Design review of a minibinder against immunity protein Imm1

Target, Imm1 or one domain of it: MANVEAYYKNGAGATMLSSAADVDALVDAVLAEPFENSVIALYSNDRPQTEQGYPDHELRIALYAEAKVGGIRYAGSDRTARGVWYVPGAVSERDEPFYYYQGHDEGWPQDSEVSIEQVRQAIRQFVEDNGARPSGPEWAEWPENVA

Starting binder, 64 residues: MKIRRIGVDDEEWEIAEEVAAQVNEEFSGNPGIRLPLILYDGVVIITAPEEEIERFLELFAERR

The predicted pose of the binder on its target:
């Protein structure tokens, strides 16, 4: 049974992930999408939901195929990760690094560009660790002045 | 898409959940996006389009 649901494309429903191969296939699929589907929202089914079905966490991934960079955001709680966090990376050459979740633009921190391999590894760890914040990278707090 | 963090007490937590459900219903056809509601130690975290966050804040202020 798949244990992670991923959303990036309106009308397509969840993409289910249970293995490293599934993660790589997801990343490859999103890299091939129009930029309006450049953000992935991921939720682990191993975590509780509220009565109305709200998650207690979210891994959010951005991908920019042309520049071969992405972004990694985690929101929520486990015993060690409370709040909204991102993985610092290179400073973007774009005036404002924007990505799109199902056609909705969203801004990301100026210093949030990481490699595609870092993105793959973060998602793999999220899947392997039942929705916990990936422990491999260093994390910083999401700036309050970023969208 | 914006992110908003709101401090809440126990009574406000129940209100926040009800308001989120109403906002999700009002906007379910478009953008139809899951509104992440992460409640931990009195904080609600919302990621949603600006108009949905503004609607949430309006309804939440009315009820709190």
């Amino acid at each position: 049974m798949a244990n992670v649901e991923a959303y990036y494309k309106n009308g397509a429903g969840a993409t289910m992930l249970s293995s490293a191969a599934d993660v790589d296939a997801l990343v490859d699929a999103v890299l091939a999408e129009p930029f309006e589907n450049s953000v992935i929202a991921l939720y682990s089914n191993d975590r509780p939901q509220t009565e109305q079905g709200y998650p207690d966490h979210e891994l959010r991934i951005a991908l920019y195929a042309e520049a071969k960079v992405g972004g990694i955001r985690y929101a929520g709680s486990d015993r060690t990760a409370r709040g909204v966090w991102y993985v610092p990376g290179a400073v973007s050459e774009r005036d404002e690094p924007f990505y799109y979740y199902q056609g909705h633009d969203e801004g990301w921190p100026q210093d949030s560009e990481v490699s595609i391999e870092q993105v793959r590894q973060a998602i793999r760890q999220f899947v392997e660790d039942n929705g916990a914040r990936p422990s491999g990278p260093e994390w910083a707090e999401w700036p309050e002045n970023v969208a | 898409m914006k992110i908003r963090r709101i401090g809440v007490d126990d009574e406000e937590w129940e209100i926040a959940e009800e308001v989120a459900a109403q906002v999700n219903e009002e906007f379910s056809g478009n953008p139809g996006i899951r509104l992440p509601l992460i409640l931990y130690d009195g904080v609600v975290i919302i990621t949603a389009p600006e108009e949905e966050i503004e609607r949430f804040l309006e309804l939440f202020a009315e009820r709190r």

The site is a stretch of target strands and adjoining loops. The binder's first helix lies against target T50, Q52 and Y54, its strands cover target A75, S77, R82 and V84, and its N-terminus meets target H104 to E106. All structures and outcomes here are computed predictions, not measurements. Each variant is built on, and compared with, the current lead, initially the starting binder.

Variant 1. Note re A21E, I33E, I45E and P49D: predicted affinity weakens. No reliable complex emerges. All four introduce acids at interface positions, and charge probably suits poorly where binder I33 and I45 packed against target Y101 and V84.

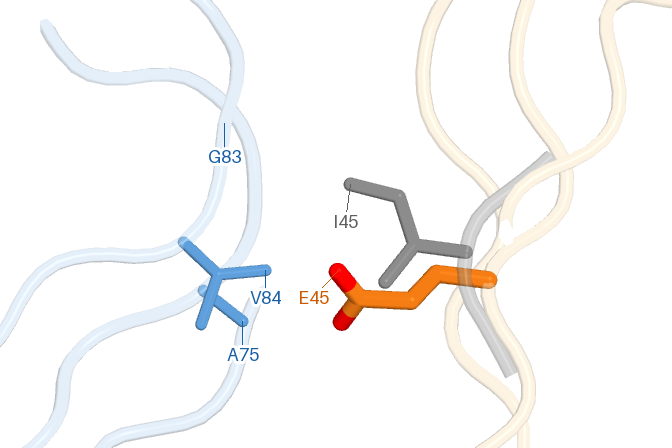
I45E near target A75, G83 and V84, with the old side chain gray, the new one orange and target residues blue. In every panel, a dashed line is a polar contact in that particular model; the text follows the consensus of the predictions, so the two can differ.

Variant 2. Under R5E, E17K, P36L and D41Y, predicted affinity goes down, and the binder's placement is uncertain. Two charges are reversed, at binder R5, which rested on target V84, and E17, which hydrogen-bonded to target T50. Either could contribute.

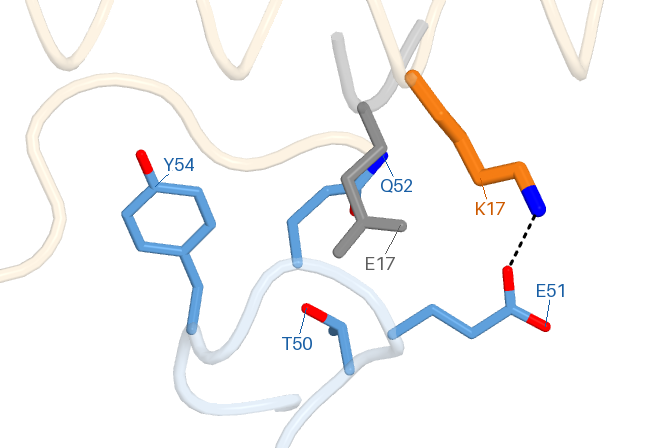
E17K near target T50, Q52 and Y54.

Variant 3. On the matter of I3L, Q22E and P36R, predicted binding improves greatly. Binder P36 only grazed the target, whereas the long, polar R36 packs on target Y43 and hydrogen-bonds to it, a plausible source of the gain. Binder L3 still covers target V84, though without the backbone bond to target A147, and E22 makes no lasting contact. Binder N30 gains a hydrogen bond to target N10. This becomes the current lead.

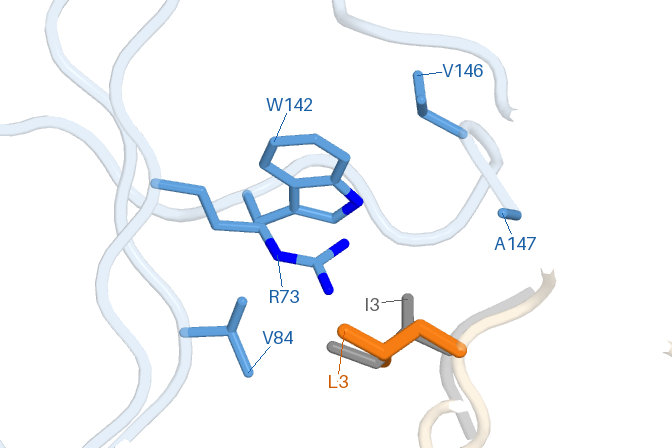
I3L near target V84, W142 and A147.

Variant 4. Note re N30L, I33V, R36E and Y40N: predicted affinity weakens sharply, with no dependable docking. Leucine cannot make binder N30's side-chain hydrogen bond, position 36 reverses charge, and the ring lying on target S77, R82 and G83 disappears.

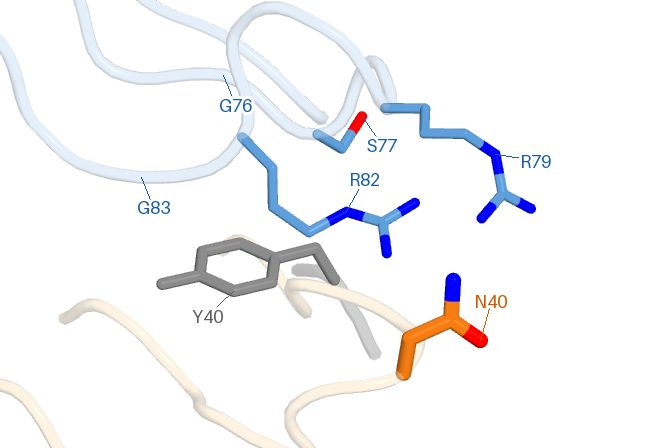
Y40N near target S77, R82 and G83, with the variant laid onto the earlier pose.

Variant 5. Under L3I, R5L, E17K and I38L, predicted affinity goes down steeply, and no arrangement is trustworthy. Binder R5 and E17 give up side chains that hydrogen-bonded to target W142's backbone and T50. The isoleucine and leucine exchanges alter branching against target V84 and H57, which may also matter.

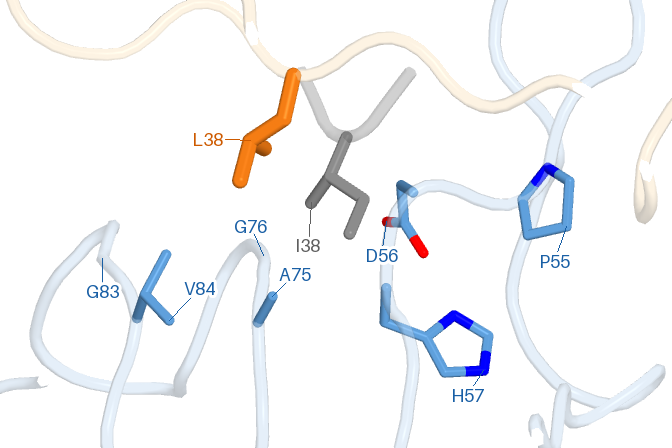
I38L near target D56, H57 and A75.

Variant 6. On the matter of R4K, E17M, I33L and L39Y, predicted binding improves. Binder M17 trades the hydrogen bond to target T50 for packing that extends to target Y54. Binder L33 keeps its predecessor's contacts, Y39 leaves target T50 and brushes S77, and K4 has no steady partner. Binder R5 and N30 gain hydrogen bonds to target P143's backbone and Q102, while binder R36 reaches target P55, so the benefit may be distributed. All four carry forward.

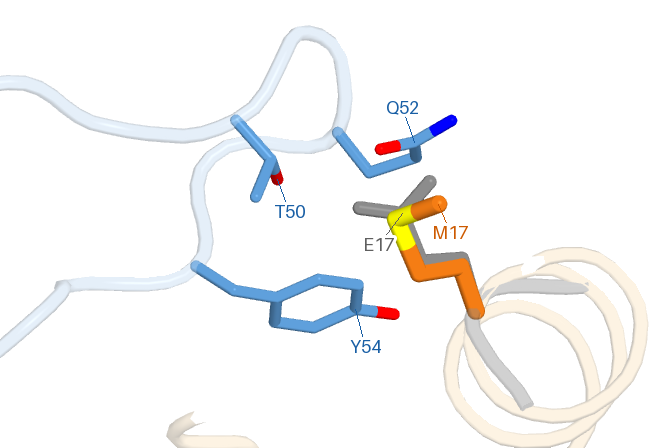
E17M near target T50, Q52 and Y54.

Variant 7. Note re L37E, Y39F, Y40N and I45M: predicted affinity weakens greatly, leaving no credible complex. An acid replaces the binder leucine that packed on target Y54, and position 40 again loses its ring. Both could plausibly undo packing along the second strand.

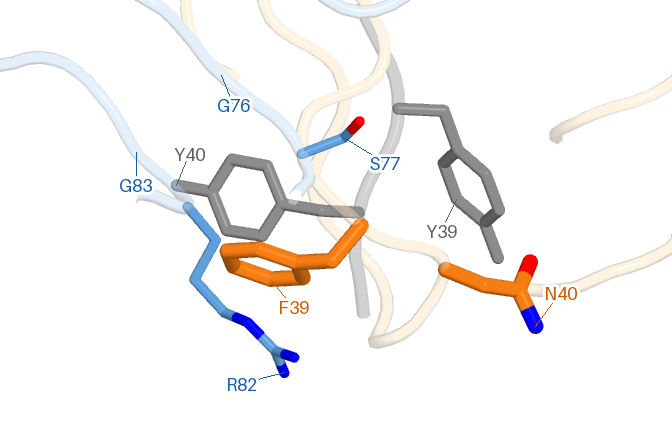
Y40N and Y39F near target S77, R82 and G83, with the variant laid onto the earlier pose.

Variant 8. Under A20E, P31L, R36H and P49A, predicted affinity goes down. Binder E20 and the backbone of L31 gain hydrogen bonds to target Y54 and N10. However, the shorter binder H36 only skims target Y43, A49 recedes from target H104, and R5 loses both bonds to the target backbone. The gains apparently fail to cover the losses.

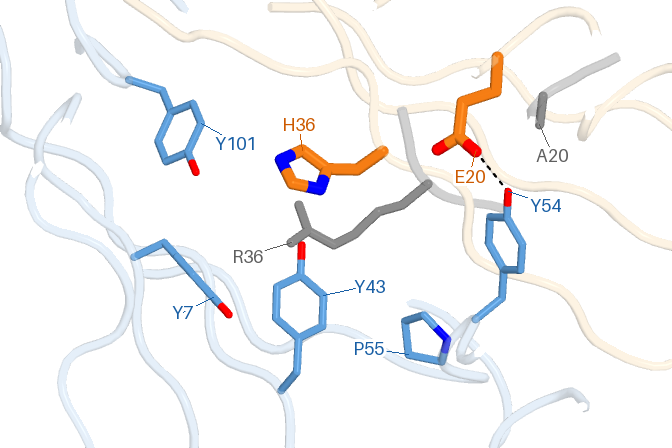
R36H and A20E near target Y43, Y54 and P55.

Variant 9. On the matter of L3P, L35I and R36M, predicted binding suffers badly. Proline has no backbone NH, and binder P3 loses both target V84 and the backbone bond to A147 that the current lead has regained, meeting target W142 instead. Binder M36 keeps target P55 but loses Y43, while position 35 remains marginal.

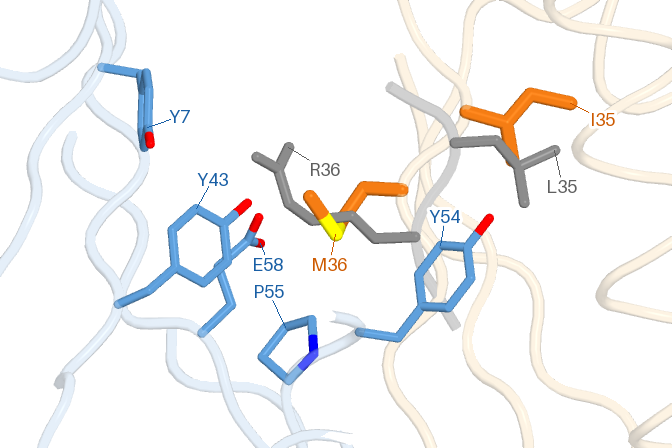
R36M and L35I near target Y43, Y54 and P55.

Variant 10. Note re R36H, Y40E, I45T and T47S: predicted affinity weakens sharply. The binder shifts, and its H36 meets target H57 instead of Y43. Its smaller, polar E40 and T45 scarcely reach target R82 and V84. Binder S47 hydrogen-bonds to target R73, which seemingly cannot replace the lost packing.

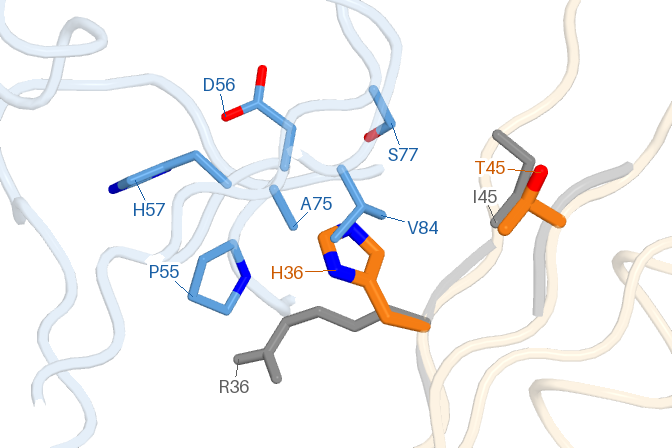
R36H and I45T near target H57 and V84, with the old binder laid onto the new pose.

Variant 11. Under L3E, N30M and Y40S, predicted affinity goes down steeply, and the placement is unreliable. The substitutions put charge beside hydrophobic target V84, remove the amide bonded to target N10 and Q102, and take the ring off target R82. Each is a plausible cost.

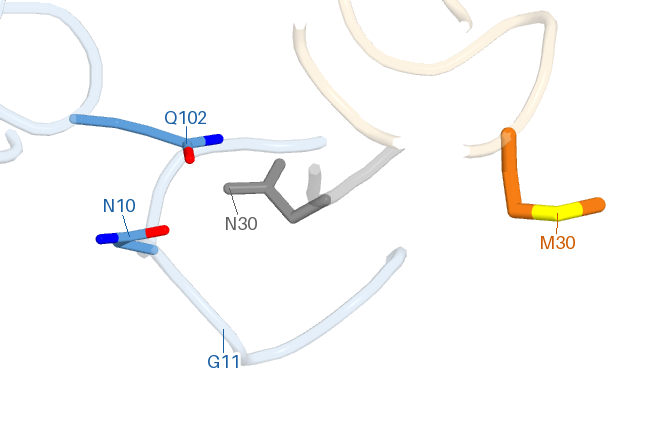
N30M near target N10, G11 and Q102, with the variant laid onto the earlier pose.

Variant 12. On the matter of A20L, R36Q and T47V, predicted binding suffers greatly. Binder Q36 hydrogen-bonds to target Y43 and R60 but loses arginine's packing. Binder L20 still meets target Y54, and V47 remains peripheral. Binder R5 and A21 lose bonds to target P143 and Y54, though other contacts form, so the size of the drop is hard to explain.

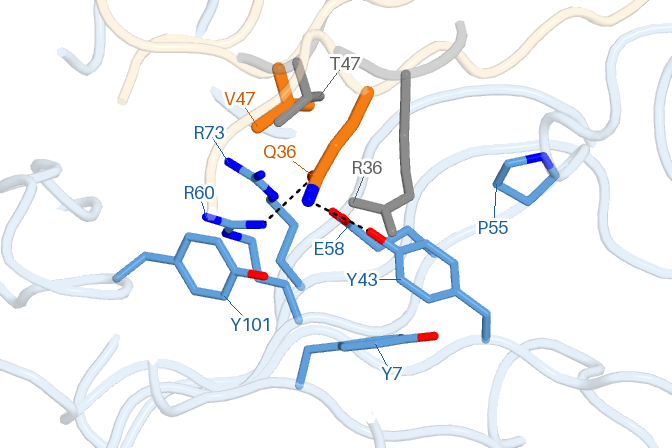
R36Q and T47V near target Y43, R60 and R73.

Variant 13. Note re R5Y, R36N, Y40W and D41E: predicted affinity weakens greatly, with no convincing fit. Both hydrogen-bonding binder arginines are replaced. The bulkier ring and longer acid may also disturb the area around target R82, which formed a salt bridge with binder D41.

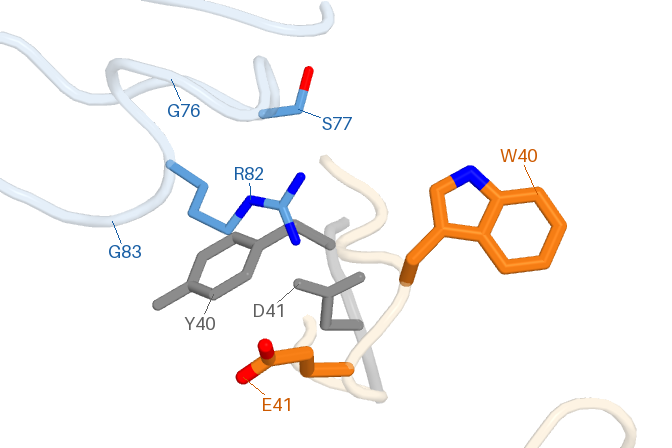
Y40W and D41E near target S77, R82 and G83, with the variant laid onto the earlier pose.

Variant 14. Under K2A, M17E, Y40F and E52R, predicted affinity goes up. Binder F40 keeps tyrosine's packing on target S77, R82 and G83, suggesting the hydroxyl is dispensable. The restored binder E17 packs only on target Q52, and binder A2 and R52 make little or no contact. Binder R5 and R36 lose target P143 and P55, and binder E50 nears the like-charged target D105. The contacts do not explain the gain, but this becomes the current lead.

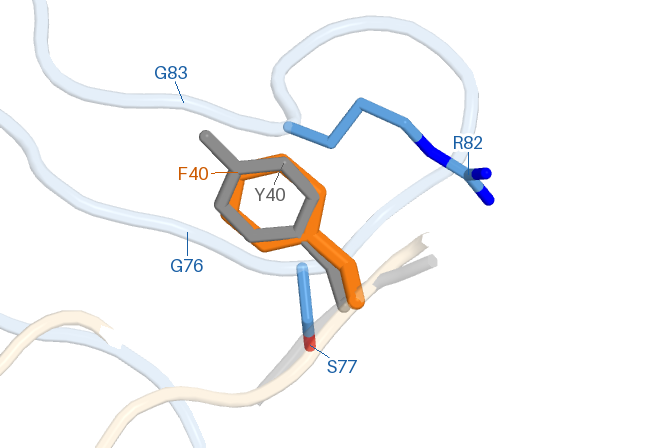
Y40F near target S77, R82 and G83.

Variant 15. On the matter of L3A, E17Q, P31K and I38L, predicted binding suffers badly, and no firm pose results. Alanine offers target V84 less surface, and the binder proline against target Y7 is gone. I38L reshapes a side chain that touched target D56, H57 and A75 to S77.

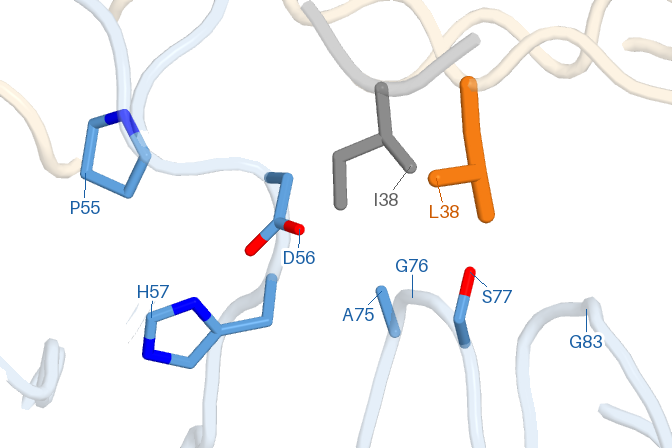
I38L near target H57, A75 and S77.

Variant 16. Note re E17G, A21G, N24K and Y39W: predicted affinity weakens sharply, with no reliable complex. Two glycines probably destabilize the binder's first helix, and lysine replaces the asparagine that hydrogen-bonded to target Y54.

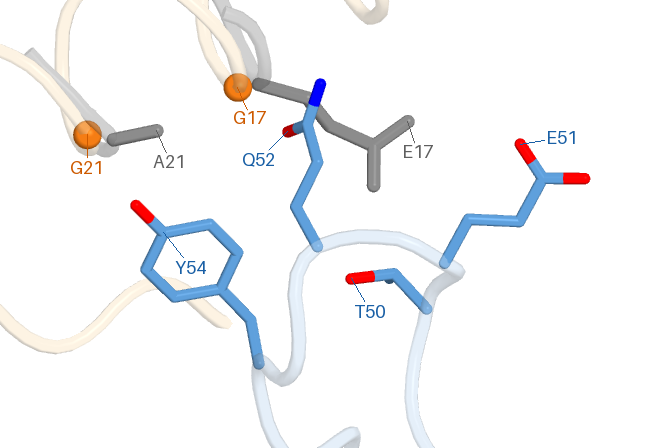
E17G and A21G near target T50, Q52 and Y54.

Variant 17. Under L33E, F40P and I45L, predicted affinity goes down steeply, and docking is uncertain. An acid replaces the binder leucine on target Y101, Q102 and H104. Proline removes the ring at binder position 40 and likely distorts its strand, while I45L changes the branching over target G83 and V84.

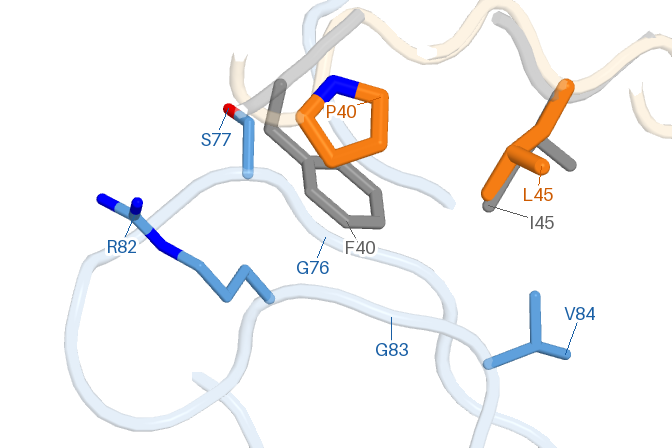
F40P and I45L near target R82, G83 and V84, with the variant laid onto the earlier pose.

Variant 18. On the matter of L35V, F40L and D41N, predicted binding suffers greatly. Binder L40 packs on target G76, S77 and R82 but misses G83, and neutral N41 loses the salt bridge to target R82. Binder V35 stays marginal, while I38 and I45 lose target A75 and G83. A looser fit across this patch is the likely cause.

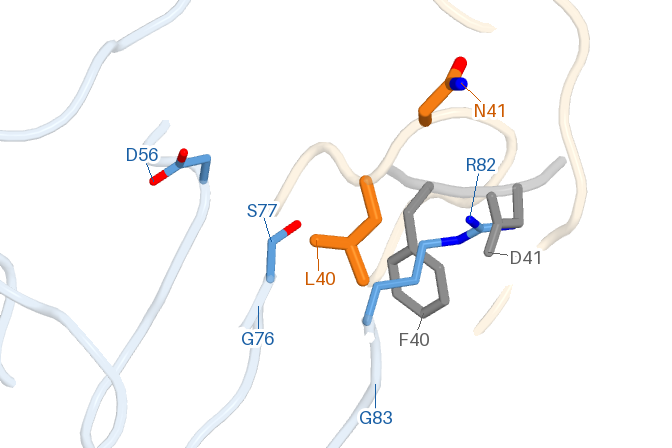
F40L and D41N near target S77, R82 and G83.

The best design is variant 14, with a confidently modelled interface and predicted binding far better than at the start: MALKRIGVDDEEWEIAEEVAAEVNEEFSGNPGLRLRLIYFDGVVIITAPEERIERFLELFAERR

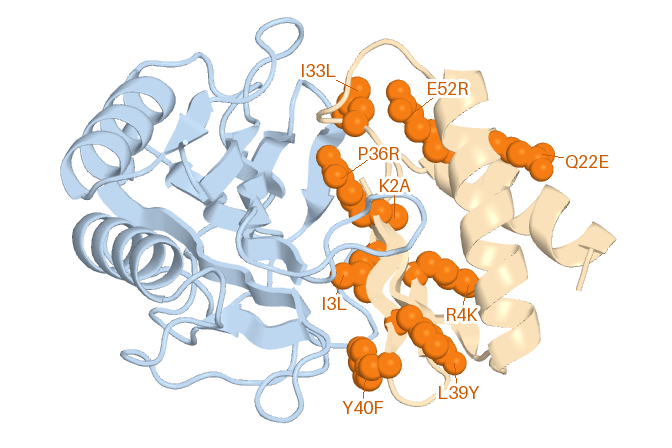
The final complex, with the target pale blue, the binder pale orange and side chains that differ from the start as orange spheres.

Because substitutions always come in groups, preferences at individual positions are inferences. The predictions favor a hydrophobic core on the binder's strands: leucine at 3 against target V84, isoleucine at 38 against target H57 and A75, and isoleucine at 45 against target G83 and V84. Binder position 40 does best as phenylalanine or tyrosine over target S77, R82 and G83, with aspartate at 41 pairing with target R82. Leucine or isoleucine suits binder position 33 against target Y101.

Around this core, the predictions favor binder R36 on target Y43, R5 on the backbone of target W142, N30 on target N10 and Q102, and N24 on target Y54. Binder position 17 accepts glutamate or methionine. Every variant that replaces R36 or I45 fares worse, as does every one with I38L. The predictions also argue against acids at hydrophobic contacts, prolines in the strands, glycines in the first helix, and giving up packing for an extra hydrogen bond.